A glutamate sits on one helix of the target, a periplasmic protein from Enterobacterales, with an antibody's tryptophan packed against it and an arginine pairing with its charge. Around it, the antibody Fv covers neighbouring helices and a loop near the target's N-terminus. The structures here, and every effect on binding, are computed predictions rather than measurements.

The target sequence: MKFPTIVLGLSSFIFSGMTLAAETTMQPEAITSALNLNKEQKSELIKLHASAEQCMNNIDAGKYQPKLFLEMIKKGQVDDAVFTQQITIQNELHTQAAHCRITYYTSISNMLTKAQKQKLLEMYQKGQ

The starting antibody: VH: QITLKESGPTLVKPTQTLTLTCTVSGFKVAFWAMHWIRQPPGKALEWLGVILELDQTAYNAAFMSRLTITKDNSKNQVVLTMNNMDPVDTATYYCARAAFGSLLIANWGQGTLVTVSS VL: DIQMTQSPSSLSASVGDRVTITCKASQDISNKVAWYQQKPGKAPKLLIYDAKILETGVPDRFSGSGYGTDFTFTISSLQPEDIATYFCQQYYSLPFTFGQGTKLEIK

Predicted structure:
């Protein structure tokens, strides 16, 4: 598992030409099993996962219109105002989504024991 | 509660273009990987493609020349367009949401049967 | 494309029986196998991912195992509501591919 890729989103894997093996390490049931979470930790993880989903659902992507880039290509002409607007929106959406993900992952880290954090690190190092 | 619902024509003539819309509730499509899968009658499921955040796509090569998947973030919809339909394309078409931060197919719509015949 | 060869194609068993279904991948896919249950006229339901992890809410009579190319799905004690077709699916690489399915019936 590569933590920076999880924060940046799945688009980075496709553009880099990397194998699209689905990363499931941070799914609630996968974490619970791998780290042998107790009942209280599992209950908290379920709440953290729900909060992460709500964080994503609060992001308003309605103003992002990537088809406008295609229209510029079809016309053979860059509209600098539309381009700047759409790139700014895209960057803001990236930032908000990344913030939701890093908040989820750091909250998971905060509920782990020192031993569980060590096990997670060992799993990451062995999978390299 | 998460729901996904496919809608569009149930009958399409050969050579026509199929357009299906997946309307969702309980989440925003913009930040979730969304898949289209179909199941021809009595046959295995076939993965058609996926659209990711920021509208990046990957398609099954068998369909790539006639397949387009788009998102309409303002309507919270994912749209499948498939050109030059043929009777062999008769299938139940499903949209599905991937799991959080993953391409694992987790939540499926009910599906819509599309029949291609003259 | 990675082929997923599933066996048997159909299976008949009694309530309480242990049921085993296998999938073989045409190449090494690590643990990237999911198992789905599909009842007639309904969408597939995710039961197991990463070969052995049960999805939330799935009864523990369902289990999975395997790594590499050979994968096994097991129902430890068959229940009447388990009548369905079961599919394996690889998500190691695109395009995602599915096994042909195993139609499970109760005697």

Residues are numbered sequentially along each chain, without an antibody numbering scheme. Each variant is built on the running best and compared with it.

What does heavy-chain E53F, which removes a CDR-H2 salt bridge to target R101, do to affinity? It sharply reduces predicted affinity, and the starting design stays. No reliable pose emerges, but a bulky, uncharged ring is probably a poor substitute for a carboxylate beside an arginine.

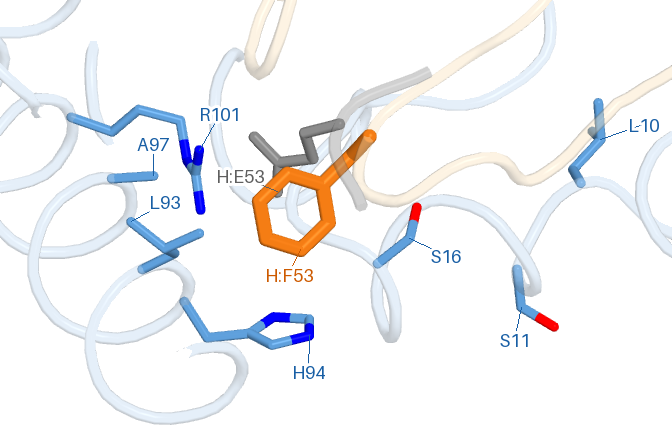
Heavy-chain E53F, with the old side chain in gray, the new one in orange and target residues, including S11, A97 and R101, in blue. Each close-up shows one of several predicted models, with close polar atoms joined by dashes; the description keeps to bonds found in a majority of the models.

Heavy-chain K28 touches target N57 and hydrogen-bonds to it through the backbone, while heavy-chain R97 forms the salt bridge to target E53. Do K28R and R97T together weaken or strengthen binding? They greatly weaken modelled binding and leave the pose uncertain. The lost salt bridge is the likelier cause, though neither mutation is tested alone.

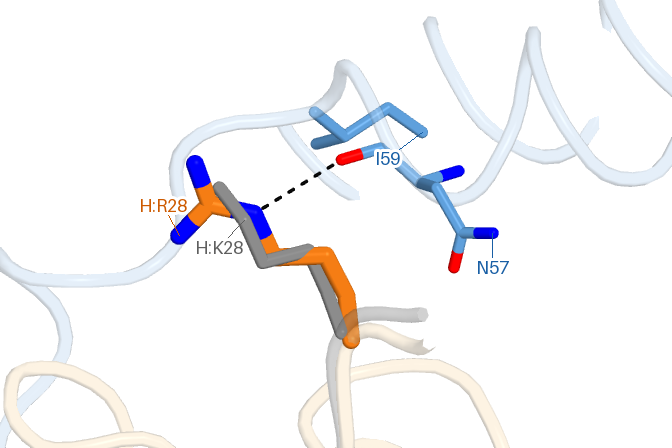
Heavy-chain K28R beside target N57 and I59.

Does heavy-chain F31M, replacing a CDR-H1 ring that rests against target M56, I59, L93 and A97, push affinity up or down? Up, by prediction, making this the running best. Methionine keeps only the I59 contact, heavy-chain F100 gains target M26, and heavy-chain N73 leaves target A61. A flexible side chain may let neighbouring loops settle better.

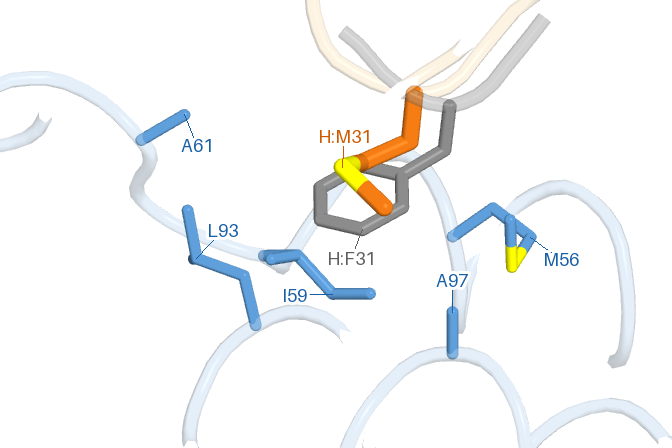
Heavy-chain F31M among target M56, I59, L93 and A97.

What happens when heavy-chain R97H alone replaces the arginine paired with target E53? Predicted affinity falls, so arginine stays. Histidine finds no steady partner, and heavy-chain F100 loses target H49. Shorter and mostly neutral, histidine presumably lacks the reach and charge for the salt bridge.

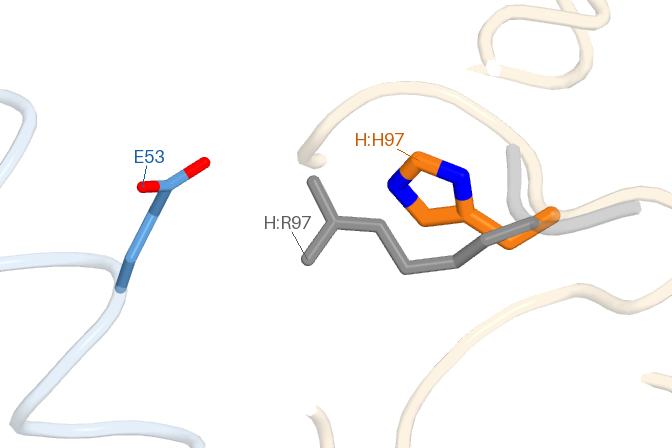
Heavy-chain R97H and target E53.

Light-chain L54, in CDR-L2, only grazes target E29. Does L54R weaken or strengthen binding? Neither: computed binding is about steady, and leucine is retained. Arginine also only brushes E29, suggesting that an opposite charge adds little unless it is placed to pair.

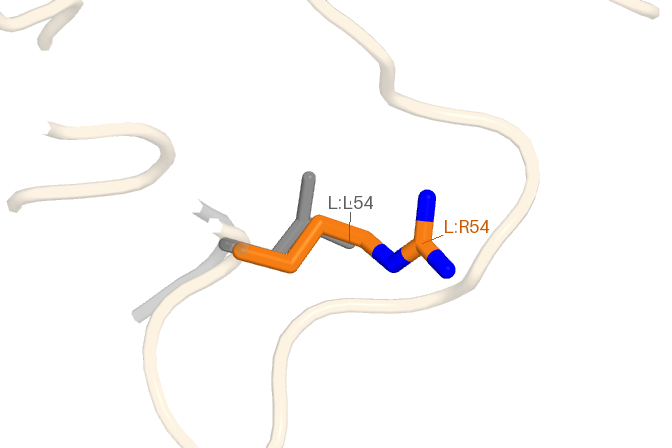
Light-chain L54R, with no target residue close enough to draw.

In the running best, light-chain Y91 of CDR-L3 just skims target A21. Which way does Y91D move affinity? Upward in the prediction, and the mutation is carried forward. Aspartate sits against target A22 with a backbone-to-backbone hydrogen bond, and light-chain K32 also bonds to A22's backbone. The starting tyrosine allowed these contacts too, so the smaller residue may simply help this loop seat again.

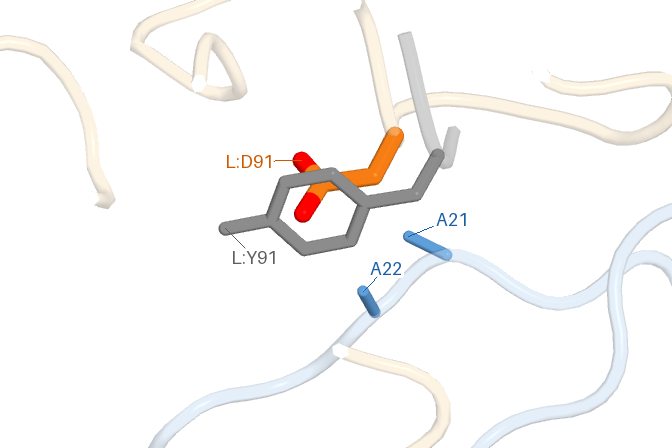
Light-chain Y91D next to target A21 and A22.

Heavy-chain E53 now makes a backbone hydrogen bond to target S11. What does E53Q do to affinity? It lowers predicted affinity and is set aside. Glutamine hardly reaches target A97, and the pose shifts, pulling heavy-chain F100 off target M26 and H49. Since the two side chains are similar in shape, the negative charge probably matters.

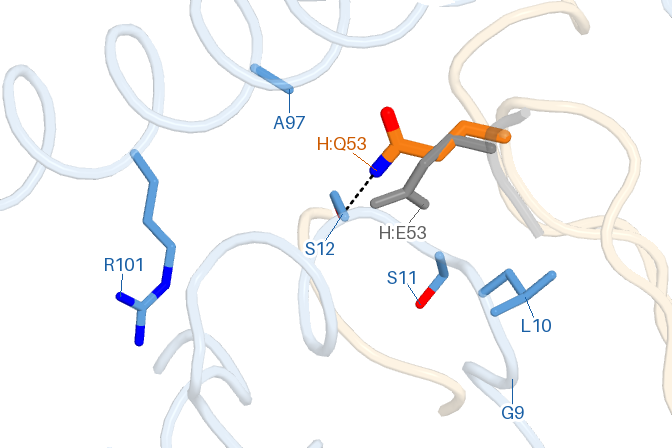
Heavy-chain E53Q with target L10, S11, A97 and R101.

Heavy-chain E53H replaces that same partner of target S11, while heavy-chain L104V shortens a residue lightly touching target A22, T24 and Q27. Is binding weaker or stronger with both? Far weaker, as modelled, with no dependable pose. Losing the glutamate is a plausible cause, but the valine's share cannot be separated.

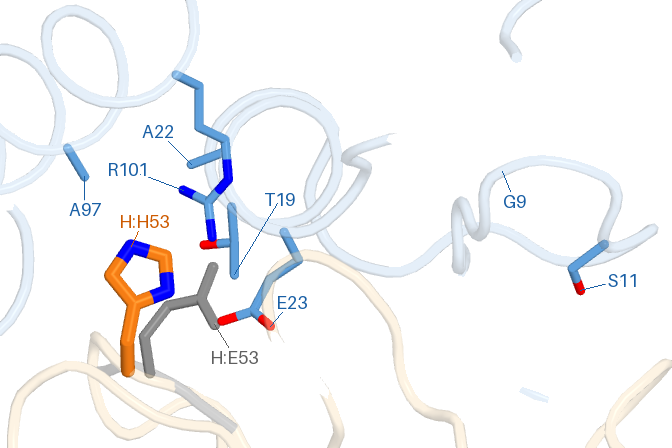
Heavy-chain E53H near target S11, E23, A97 and R101.

Does heavy-chain E53R, reversing the charge on the residue bonded to target S11, send affinity up or down? Predicted affinity goes far down, so glutamate remains. Arginine only grazes target M56, H94 and A97, and the shifted pose costs CDR-H2 its packing against target S11 and I14. Repulsion from target R101 may contribute, consistent with every variant lacking this carboxylate faring worse.

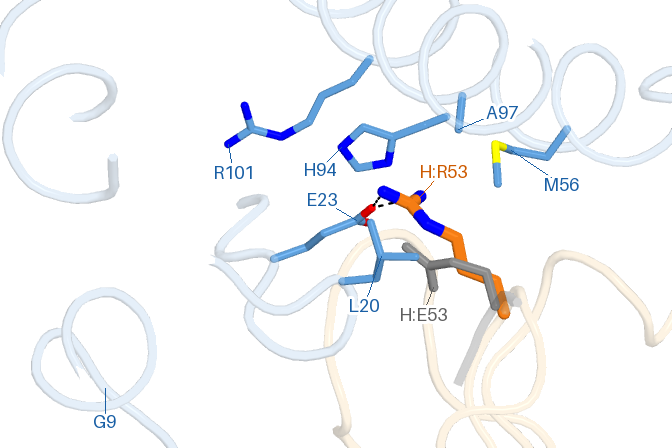
Heavy-chain E53R with target M56, H94, A97 and R101.

Heavy-chain F100, in CDR-H3, nestles among target M26, H49, A52, M56, R101 and Y104, with a backbone hydrogen bond to Q27. Light-chain Y49, a framework residue, lies against target T24, Q27 and A30 and bonds to A30's backbone. What do F100H and Y49L together do? They cut expected affinity steeply, and no trustworthy pose remains. A more polar ring in the pocket, the lost tyrosine hydroxyl, or both could be responsible.

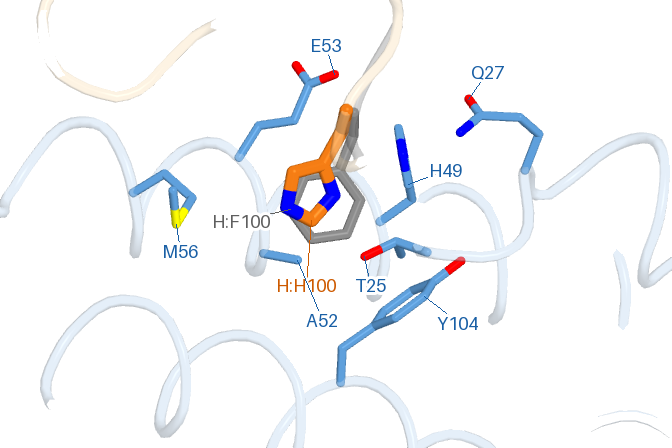
Heavy-chain F100H among target Q27, H49, A52, M56 and Y104.

Light-chain K32, in CDR-L1, touches target A21 and hydrogen-bonds to the backbone of target A22. Does K32N loosen or tighten binding? It loosens predicted binding, and lysine stays. Asparagine holds no consistent contact, probably because it is too short to reach the loop.

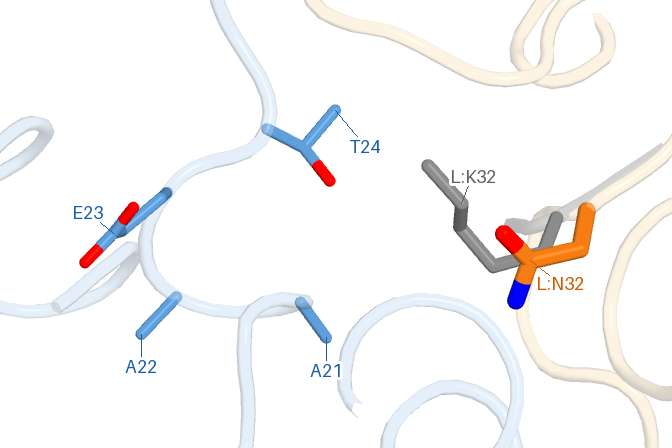
Light-chain K32N beside target A21, A22, E23 and T24.

Does heavy-chain F100I, taking the ring out of the pocket between target M26, H49 and M56, push affinity up or down? Neither direction, the prediction suggests, and phenylalanine is kept. Isoleucine meets target M26, A52, E53 and M56 and preserves the backbone bond to Q27. A substantial hydrophobic side chain appears sufficient here, aromatic or not.

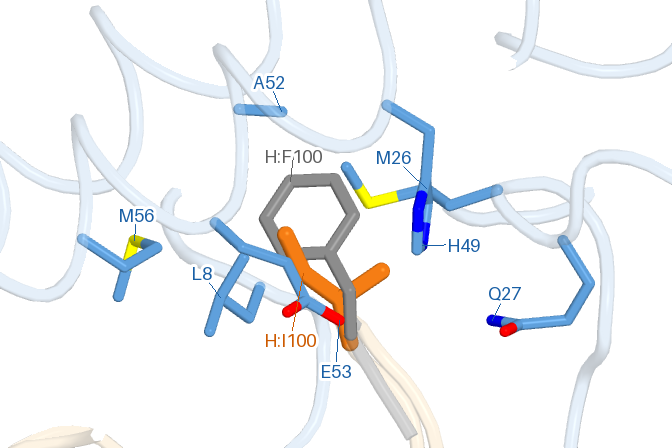
Heavy-chain F100I with target M26, Q27, A52, E53 and M56.

What comes of pairing heavy-chain F100G, which strips away that pocket's side chain, with light-chain Y49L, which replaces the tyrosine on target T24, Q27 and A30? Computed affinity drops a long way, and the pose is unresolved. An empty pocket and a floppier loop could explain it, but Y49L appears in both F100 double mutants and might account for much of either loss.

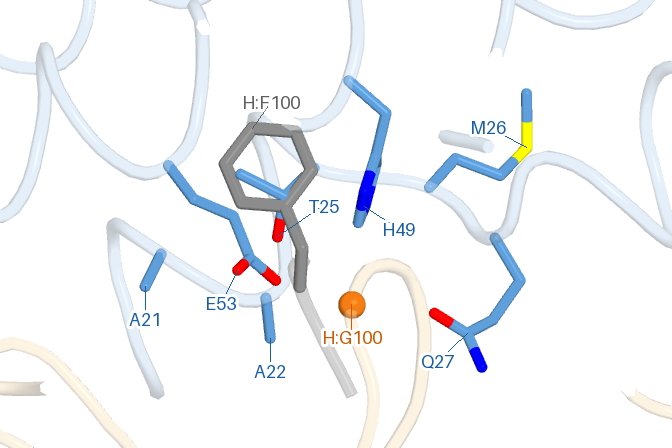
Heavy-chain F100G near target M26, Q27, H49 and E53.

Heavy-chain L54 rests on target Y64, Q90, L93 and H94, while light-chain E55 scarcely meets target E29. Do L54F and E55R weaken or strengthen binding? They strengthen it in the model, and both join the running best. Phenylalanine keeps the same neighbours, and arginine still only brushes E29. Heavy-chain E53 gains packing and a hydrogen bond with target S11, and light-chain Y49 bonds to target E29. Fuller packing and relief of charge repulsion are both plausible, so neither mutation gets sole credit.

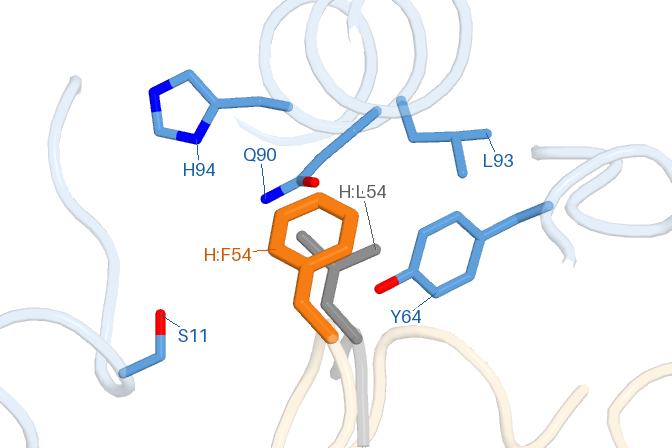
Heavy-chain L54F with target Y64, Q90, L93 and H94.

Heavy-chain G101 makes only glancing contact with target L10, E23 and M26. Does G101F move affinity up or down? Predicted affinity stays about level, and glycine is retained. The ring reaches target M26, M56, A97 and R101, but heavy-chain L52, Q56 and F100 lose target L10, S11 and R101, respectively. The gains and losses may cancel.

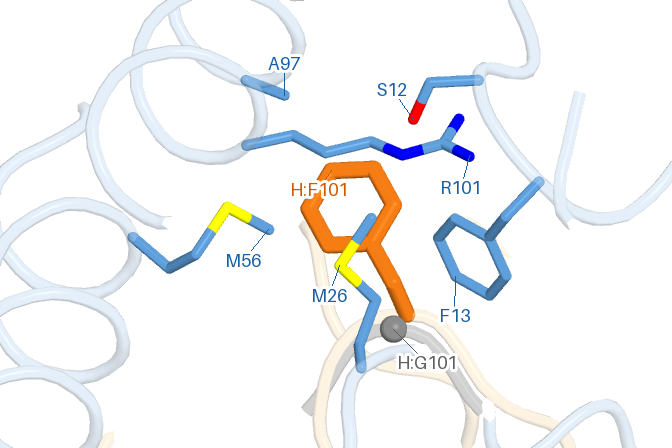
Heavy-chain G101F among target M26, M56, A97 and R101.

The best design overall carries heavy-chain F31M and L54F with light-chain E55R and Y91D. It is predicted to bind far better than the start, with a confidently modelled interface.

Its sequence: VH: QITLKESGPTLVKPTQTLTLTCTVSGFKVAMWAMHWIRQPPGKALEWLGVILEFDQTAYNAAFMSRLTITKDNSKNQVVLTMNNMDPVDTATYYCARAAFGSLLIANWGQGTLVTVSS VL: DIQMTQSPSSLSASVGDRVTITCKASQDISNKVAWYQQKPGKAPKLLIYDAKILRTGVPDRFSGSGYGTDFTFTISSLQPEDIATYFCQQDYSLPFTFGQGTKLEIK

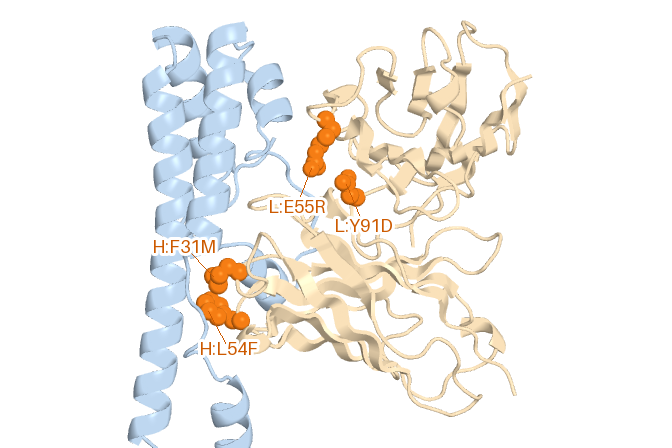
The whole final complex, with the target pale blue, the antibody pale orange and side chains that differ from the start as orange spheres.

So what does this target want? On the heavy chain, the predictions favor two charged anchors: glutamate at 53, which finishes hydrogen-bonded to target L10 and S11, and arginine at 97, paired with target E53. They also favor hydrophobic packing against the helices, with methionine over phenylalanine at 31 and either phenylalanine or isoleucine at 100.

On the light chain, they favor a long lysine at 32 and aspartate at 91 to hold the target's backbone at A22. Tyrosine is the safer choice at 49, although it is never changed alone. Light-chain R55 and heavy-chain F54 are supported as a pair.

The predictions argue against giving up either charged anchor or shortening light-chain K32, and they show no clear reward for adding charge at light-chain 54 or bulk at heavy-chain 101.